The target is a DUF4440 domain-containing protein.

Target sequence: MLLLTISCSTSKKNSRENIASPLPSELYNTIASLDRAMFDAFNNRDFIVLQSFLSEELEFYHDLGGITNYSQNIEAFKKAFTSDRKLRRALVAGSMEVYPIKDFGAVQTGVHRFYVTEKGQQEKLSSEAKFVNLWQSRNGVWKITRIISYGHRENLE

Starting minibinder sequence: MANFSAEGVTEEDMRRMYEVYGPRFERLLRKLRERGVEISEEEALRLVVGFRRFYGQVVFEMMSDDEIVEELEEAARQ

Predicted starting complex, target first:
């Protein structure tokens, strides 16, 4: 008969909510699902769904382009989605990290690549950049309030 | 009817743009010159930075070279 207890959770430097804390994998999987859904919308030019992920308080900090707000980004997507050039965003495998922000939501960091398909041509790697997203949760609804994009590179092909 | 300008574009802005988007910039410059625009490499790079600053990352990443060149040509001629 196996009667050994498993109550060792308190003896190993369990100084903080090792058991009560949100598991990193749970928050990580939540943000990963949001990221996939948002960029599936981006990649398919689903403006309504894409817009639903953005807070009206959005500020986008770009190392080369400066700062843009919600209205500017919404207008940019509307213009960009009229182009006959197709862009696909892909998260670099293994690059994403997610950490909680108490009473707010989460910070997501990572590296992503953009692939471009010009009219009549094969898709090719266009660029790579580092990013930070601040996700806010309000009543279970997650929206991005801040985007920081930096470390851009294009010469990958 | 240009919607943007090169005002306030710095040397560092241009260096960063070329470092990341050098190959694309060279294509844009070639196409711009093929349309008869007389422009130095530096002047063209300033306009590309201005375009991206005004429209932002999304537009720059998603618009075709030909569509961007149309805007650059208008800015260069104004």
């Amino acid at each position: 008969m196996l009667l050994l207890t498993i109550s060792c959770s308190t003896s190993k430097k369990n100084s903080r909510e090792n058991i009560a804390s949100p598991l990193p994998s749970e928050l990580y999987n939540t943000i990963a699902s949001l990221d996939r859904a948002m960029f599936d919308a981006f990649n398919n030019r689903d403006f309504i769904v894409l817009q639903s992920f953005l807070s009206e308080e959005l500020e986008f900090y770009h190392d080369l382009g400066g700062i843009t707000n919600y209205s500017q980004n919404i207008e940019a997507f509307k213009k960009a989605f009229t182009s006959d050039r197709k862009l696909r965003r892909a998260l670099v495998a293994g690059s994403m990290e997610v950490y909680p922000i108490k009473d707010f939501g989460a910070v997501q960091t990572g590296v992503h690549r953009f692939y471009v398909t010009e009219k009549g041509q094969q898709e090719k790697l266009s660029s790579e950049a580092k990013f930070v997203n601040l996700w806010q949760s309000r009543n279970g609804v997650w929206k991005i309030t801040r985007i920081i994009s930096y470390g851009h590179r294009e010469n990958l092909e | 009817m240009a919607n943007f300008s090169a005002e306030g574009v710095t040397e560092e802005d241009m260096r960063r743009m070329y470092e990341v988007y050098g190959p694309r910039f060279e294509r844009l410059l070639r196409k711009l010159r093929e349309r008869g625009v007389e422009i130095s490499e530096e002047e063209a790079l300033r306009l590309v930075v201005g375009f991206r600053r005004f429209y932002g990352q999304v537009v720059f990443e998603m618009m075709s070279d030909d569509e961007i060149v149309e805007e650059l040509e208008e800015a260069a001629r104004q």

All structures and outcomes described here are computational predictions, not laboratory measurements.

## Step 1: Met17Phe and Met63Leu

Binder Met17, in helix 1, has no persistent contact with the target. Met63, in the loop after helix 3, rests against target Lys79 and forms a backbone hydrogen bond with target Arg85. The two mutations are predicted to strengthen binding over the starting design, and this variant becomes the current lead.

Leu63 keeps the Lys79 contact but loses the hydrogen bond, while Phe17 stays off the target. These contacts do not explain the gain.

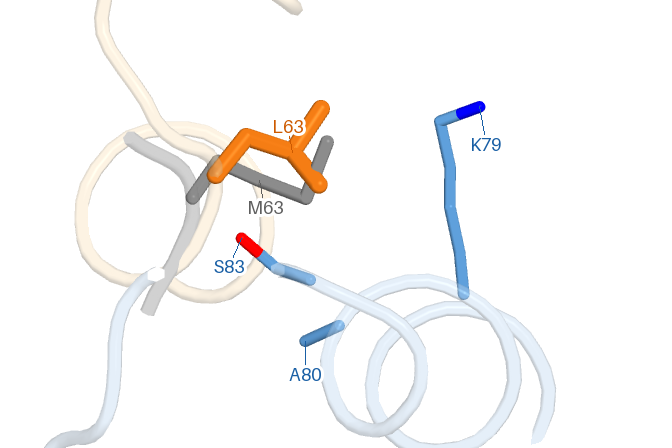
Met63Leu, with the old side chain in gray, the new one in orange, and target Lys79, Ala80 and Ser83 in blue. The close-ups each come from a single predicted structure, whose polar contacts are dashed; the text goes by what most predictions agree on, which may be fewer bonds.

## Step 2: Arg16Ser and Glu71Asp

In the current lead, Arg16 in helix 1 grazes target Asp63, and Glu71 in helix 4 just reaches target Lys79. The predicted effect of shortening both is negative, and neither mutation is kept.

Ser16 has no lasting contact, and Asp71 remains at the margin of Lys79. Weaker attraction between opposite charges is a possible cause, but the contacts change too little to say.

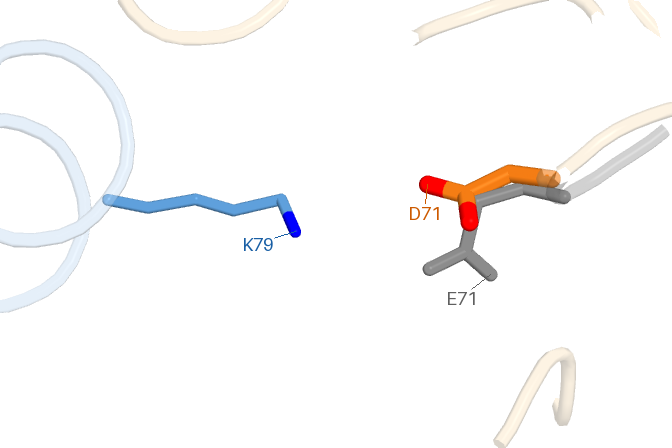
Glu71Asp beside target Lys79.

## Step 3: Arg16Lys and Pro23Leu

Both mutations lie in binder helix 1, where Arg16 lightly contacts target Asp63 and Pro23 brushes target Asn155. Together they are predicted to destabilize the complex, so the current lead stands.

Lys16 keeps the charge but makes no regular contact, and Leu23 meets Asn155 as lightly as proline does. The leucine appears to gain no useful packing, although the source of the loss is unclear.

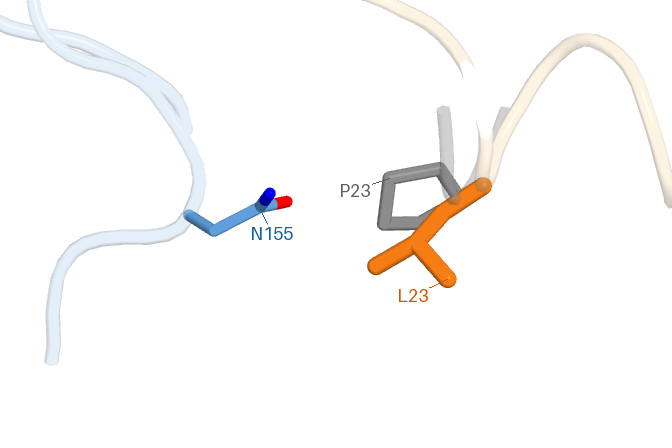
Pro23Leu beside target Asn155.

## Step 4: Arg24Lys and Glu71Asp

Binder Arg24, in helix 1, sits near another positive charge, target Arg85, while binder Glu71 only skims target Lys79. These charge-preserving mutations are predicted to weaken binding and are discarded.

Lys24 is clear of the target, and Asp71 forms a salt bridge with Lys79. Both changes look favorable, but binder Val20, Val58 and Met62 lose their packing with target Leu64, Ala76 and Phe42, respectively. The lost nonpolar contact may outweigh the better charge pairing.

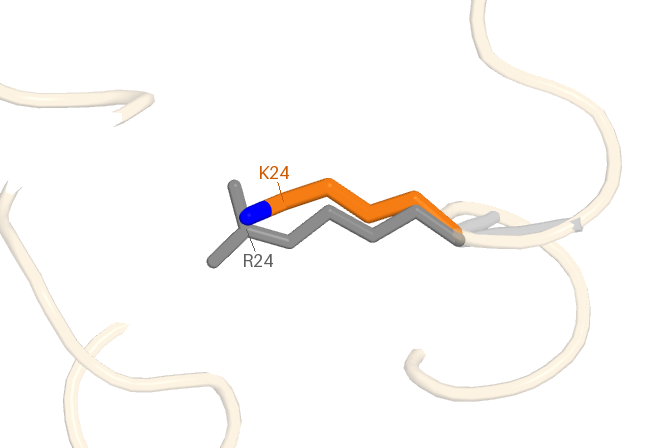
Arg24Lys, with the old binder overlaid on the new pose and no target residue near enough to draw.

## Step 5: Arg52Met and Met62Ala

Binder Arg52, in helix 2, donates a hydrogen bond to the backbone of target Leu64. Binder Met62, in helix 3, lies among target Phe42, Ala80, Phe81 and Leu87 and has a backbone hydrogen bond to target Ser83. The pair of mutations is predicted to stabilize the complex, and both enter the current lead.

Met52 now packs against Leu64, a plausible match of nonpolar side chains. Ala62 retains only the Ala80 contact and the Ser83 bond. Elsewhere, binder Gln57 gains hydrogen bonds to target Asp63 and the Leu64 backbone, and binder Val20 reaches target His152, although binder Val58 leaves target Ala76. A smaller residue at 62 may let helix 3 settle differently, but the two mutations cannot be credited separately.

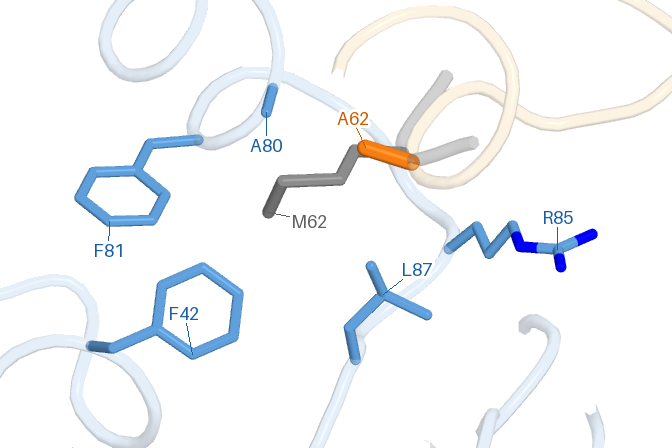
Met62Ala among target Phe42, Ala80, Phe81, Arg85 and Leu87.

## Step 6: Arg24Gln and Arg27Tyr

These mutations remove two positive charges from binder helix 1: Arg24, close to target Arg85, and Arg27, which has no regular target partner. The predicted effect is strongly negative, and both arginines stay.

Gln24 only grazes target Glu154, and Tyr27 finds no partner. Binder Ala62 loses its hydrogen bond to target Ser83, while binder Arg53 and Ser64 gain contacts with target Gly65 and Arg85, respectively. These distant changes suggest a shift in how the binder sits, which relief of the apparent repulsion does not offset.

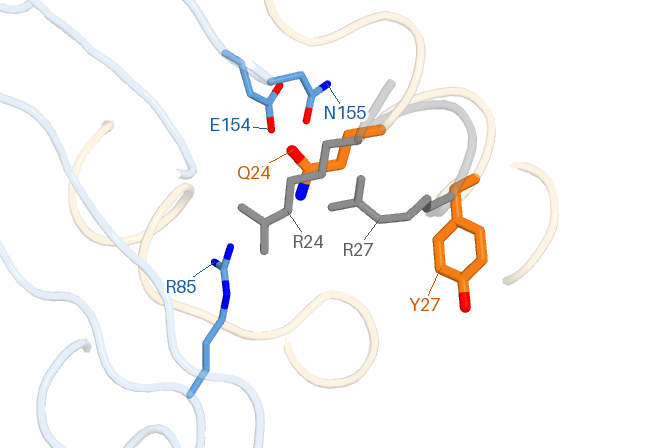
Arg24Gln and Arg27Tyr with target Arg85, Glu154 and Asn155.

## Step 7: Val59Leu and Glu67Ser

Binder Val59, in helix 3, lies against Ala76 and Lys79 of a target helix. Binder Glu67, in helix 4, touches and hydrogen-bonds to target Ser83. This variant is predicted to weaken binding and is set aside.

Leu59 adds target Ala80 to its contacts, but Ser67 no longer reaches the target, and binder Tyr21 loses its packing with target Glu154. The missing Ser83 bond is a plausible cost, though the larger leucine could also contribute.

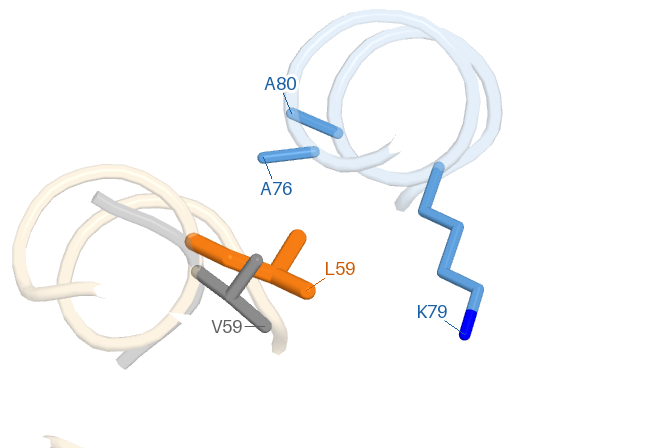
Val59Leu against target Ala76, Lys79 and Ala80.

## Step 8: Met52Tyr and Ala62Met

Binder Met52, which contacts target Leu64, becomes aromatic. Binder Ala62, which touches target Ala80 and bonds to Ser83, reverts to methionine. The combination is predicted to destabilize the complex greatly, leaving the current lead unchanged.

Tyr52 hydrogen-bonds to target His62 and lies against it, Leu64 and Gly65. Binder Met62 regains target Phe81 and Leu87. Despite these and other added contacts, binder Gln57 loses its hold on target Asp63 and Leu64. The two larger side chains may prop helix 3 away from that target loop.

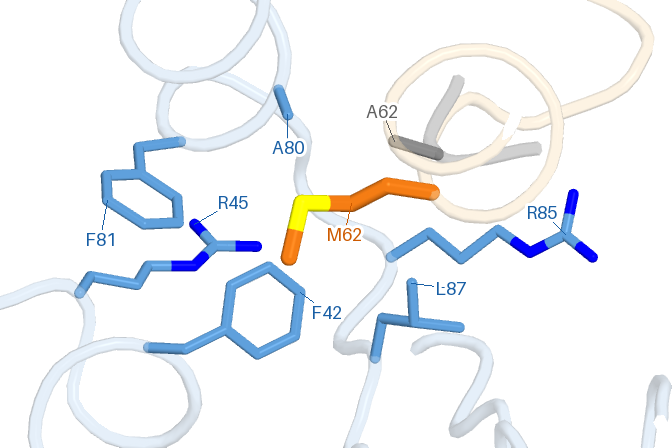
Ala62Met with target Phe42, Arg45, Ala80, Phe81, Arg85 and Leu87.

## Step 9: Glu71Met

In the current lead, Glu71 forms a salt bridge with target Lys79. Replacing it with methionine has a negative predicted effect, so glutamate is retained.

Met71 still lies against Lys79, and binder Arg16 gains a contact with target Leu64. Because this mutation is made alone, it suggests that nonpolar packing here is a poor substitute for the charge pair.

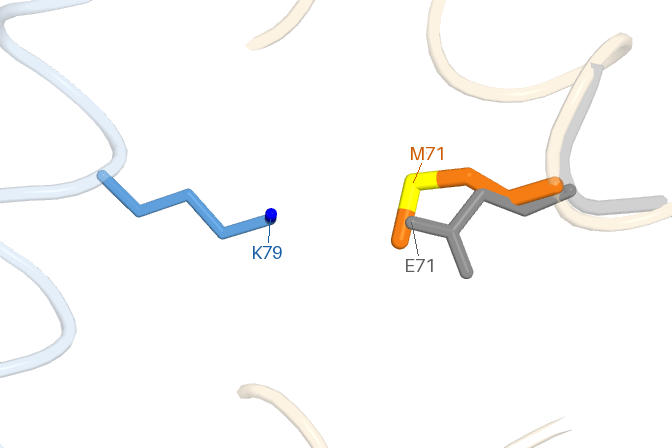
Glu71Met beside target Lys79.

## Step 10: Val59Phe and Ala62Arg

Both mutations enlarge residues of binder helix 3. Val59 contacts target Ala76 and Lys79, and Ala62 contacts target Ala80 and Ser83. The pair is predicted to weaken binding substantially and is not carried forward.

Phe59 exchanges Lys79 for target Phe77. Arg62 takes different target partners, touching Phe114 and hydrogen-bonding with Ser127, with a backbone bond to Arg85. Binder Val20 and Val58 lose target His152 and Phe77, respectively. This face of the helix probably cannot accept so much bulk without displacing the binder.

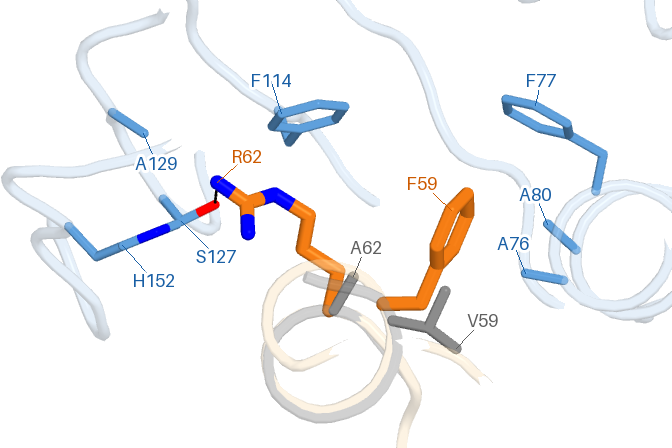
Ala62Arg and Val59Phe, with the old binder overlaid on the new pose, near target Ala76, Phe77, Ala80, Phe114, Ser127, Ala129 and His152.

## Step 11: Gly50Ala and Leu63Trp

Binder Gly50, in helix 2, makes no sustained target contact, and loop residue Leu63 now only brushes target Lys79, Ser83 and Arg85. The predicted effect is positive, and both mutations join the current lead.

Trp63 lies against Lys79, hydrogen-bonds to its backbone and makes a backbone hydrogen bond with Arg85. Binder Ser64 also meets Arg85, while binder Val58 and Val59 lose target Phe60 and Lys79, respectively. Tryptophan may suit this site because it offers both a broad ring for the lysine's aliphatic chain and a hydrogen-bond donor. Ala50 remains off the target but could steady its helix, so either mutation may contribute.

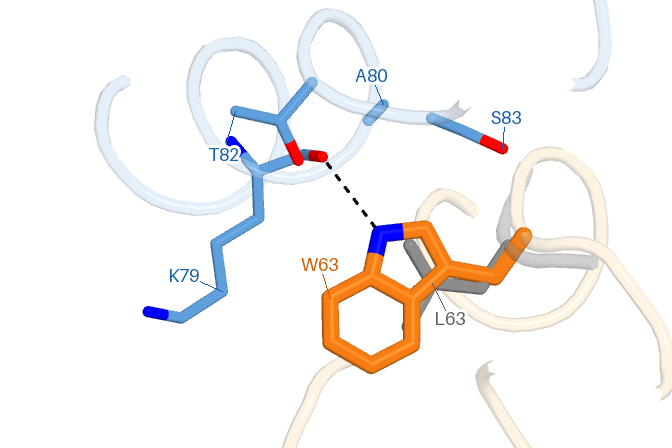
Leu63Trp with target Lys79, Ala80, Thr82 and Ser83.

## Step 12: Val59Gly

This mutation removes the side chain of binder Val59, which now rests on target Ala76. It is predicted to destabilize the complex severely, and valine stays.

Gly59 hardly reaches Ala76. Binder Tyr55 loses target Lys79, and Trp63 loses its hydrogen bonds to target Lys79 and Arg85, although binder Val58 gains some packing. Valine probably supports the placement of its neighbors, and glycine may also loosen helix 3.

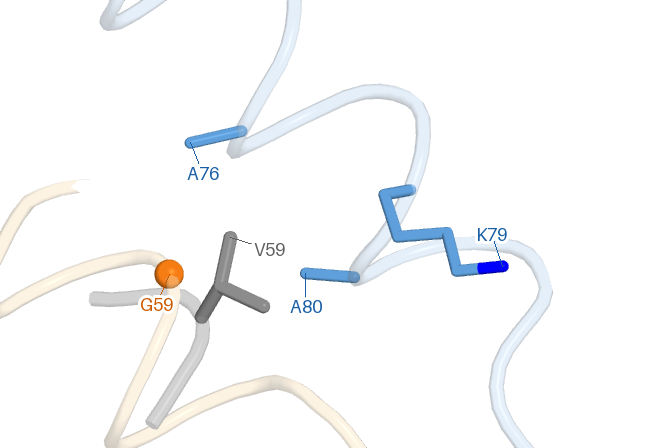
Val59Gly opposite target Ala76, Lys79 and Ala80.

## Step 13: Gln57Ala

Binder Gln57, in helix 3, touches target His62 and Leu64 and hydrogen-bonds to target Asp63 and the backbones of Leu64 and Gly65. Truncation to alanine is predicted to strengthen binding, and the variant becomes the current lead.

Ala57 keeps only the His62 contact. However, binder Met52 gains target Gly65, and binder Val58 gains target Phe42 and Ala76. The small side chain likely permits closer nonpolar packing, whereas glutamine's hydrogen bonds may not repay the cost of removing its amide from water.

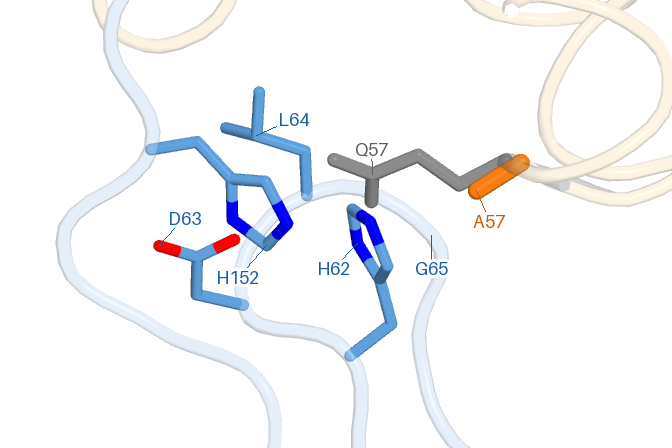
Gln57Ala with target His62, Asp63, Leu64, Gly65 and His152.

## Step 14: Arg16Ala

Binder Arg16 now donates a hydrogen bond to the backbone of target Asp63. With alanine in its place, predicted binding is essentially unchanged, and the current lead is retained.

Ala16 loses the bond and only grazes target Leu64, which suggests that the bond contributes little in this design.

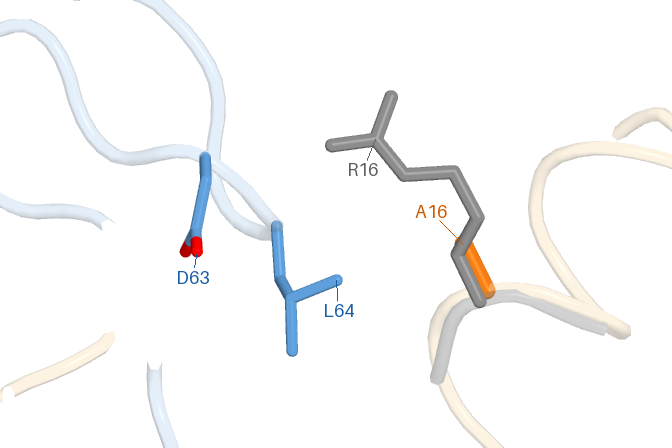
Arg16Ala near target Asp63 and Leu64.

## Step 15: Arg16Ala and Phe54His

Binder Arg16, bonded to the target Asp63 backbone, is again replaced, this time along with Phe54, a helix 2 residue without a regular target contact. The predicted effect is neutral, and neither mutation is adopted.

Ala16 again brushes target Leu64, and His54 does not engage the target. Position 54 appears to tolerate the more polar ring.

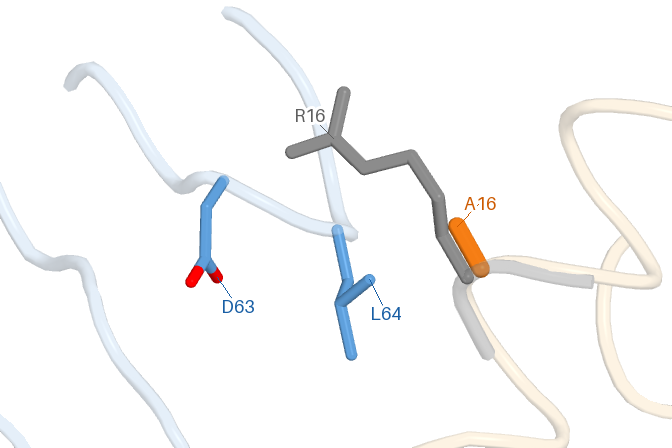
Arg16Ala in the double mutant, near target Asp63 and Leu64.

## Step 16: Asn3Leu and Phe54His

Neither Asn3, in the binder's N-terminal loop, nor binder Phe54 has a lasting target contact. The mutations are predicted neither to stabilize nor to destabilize the complex appreciably, and are not kept.

Leu3 and His54 also stay off the target, which is consistent with the neutral result.

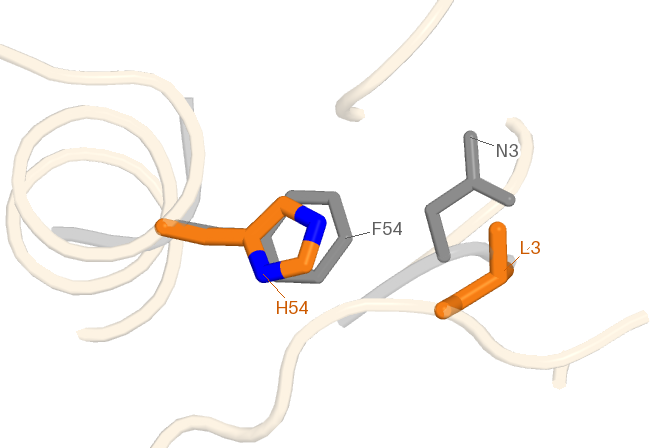
Asn3Leu and Phe54His, with no target residue near enough to draw.

## Final design

The best design is the one from step 13, carrying Met17Phe, Gly50Ala, Arg52Met, Gln57Ala, Met62Ala and Met63Trp. Together these mutations are predicted to strengthen binding greatly over the start, and the interface is modelled with confidence.

Final sequence: MANFSAEGVTEEDMRRFYEVYGPRFERLLRKLRERGVEISEEEALRLVVAFMRFYGAVVFEAWSDDEIVEELEEAARQ

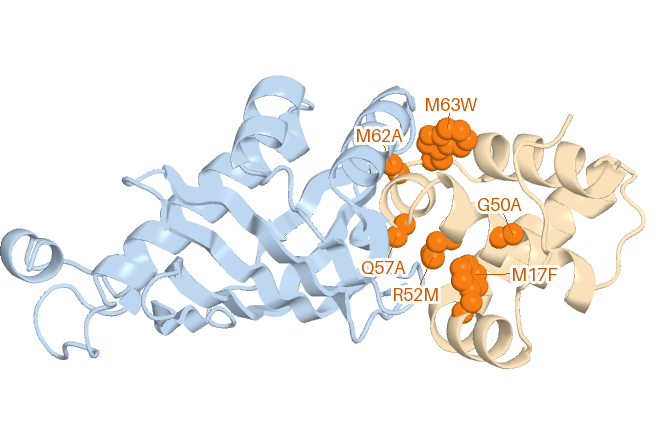
The final complex, with the target in pale blue, the binder in pale orange and side chains that differ from the start as orange spheres.

## What this target wants from a binder

The predictions favor a compact, nonpolar face on binder helix 3. Ala57 meets target His62, and Ala62 meets target Ala80 and Leu87. Between them, Val58 and Val59 together cover target Phe42, Ala76, Phe77, Lys79 and Ala80. Alongside, binder Val20, Tyr21 and Met52 supply nonpolar surface around target Leu64.

At the polar part of the site, the favored design places aromatic Tyr55 and Trp63 against target Lys79. Binder Glu61 hydrogen-bonds to target Arg85 and Ser127, and binder Glu67 to target Ser83. Glutamate is preferred over methionine at binder position 71, although its salt bridge is not a steady feature of the final model.

The predictions disfavor glycine at binder position 59, paired increases in bulk at 52 and 62 or at 59 and 62, and joint replacement of Arg24 and Arg27 with glutamine and tyrosine. Leu3, Ala16 and His54 appear tolerated. Overall, a close fit of helix 3 seems to matter more than extra contacts made by any one side chain.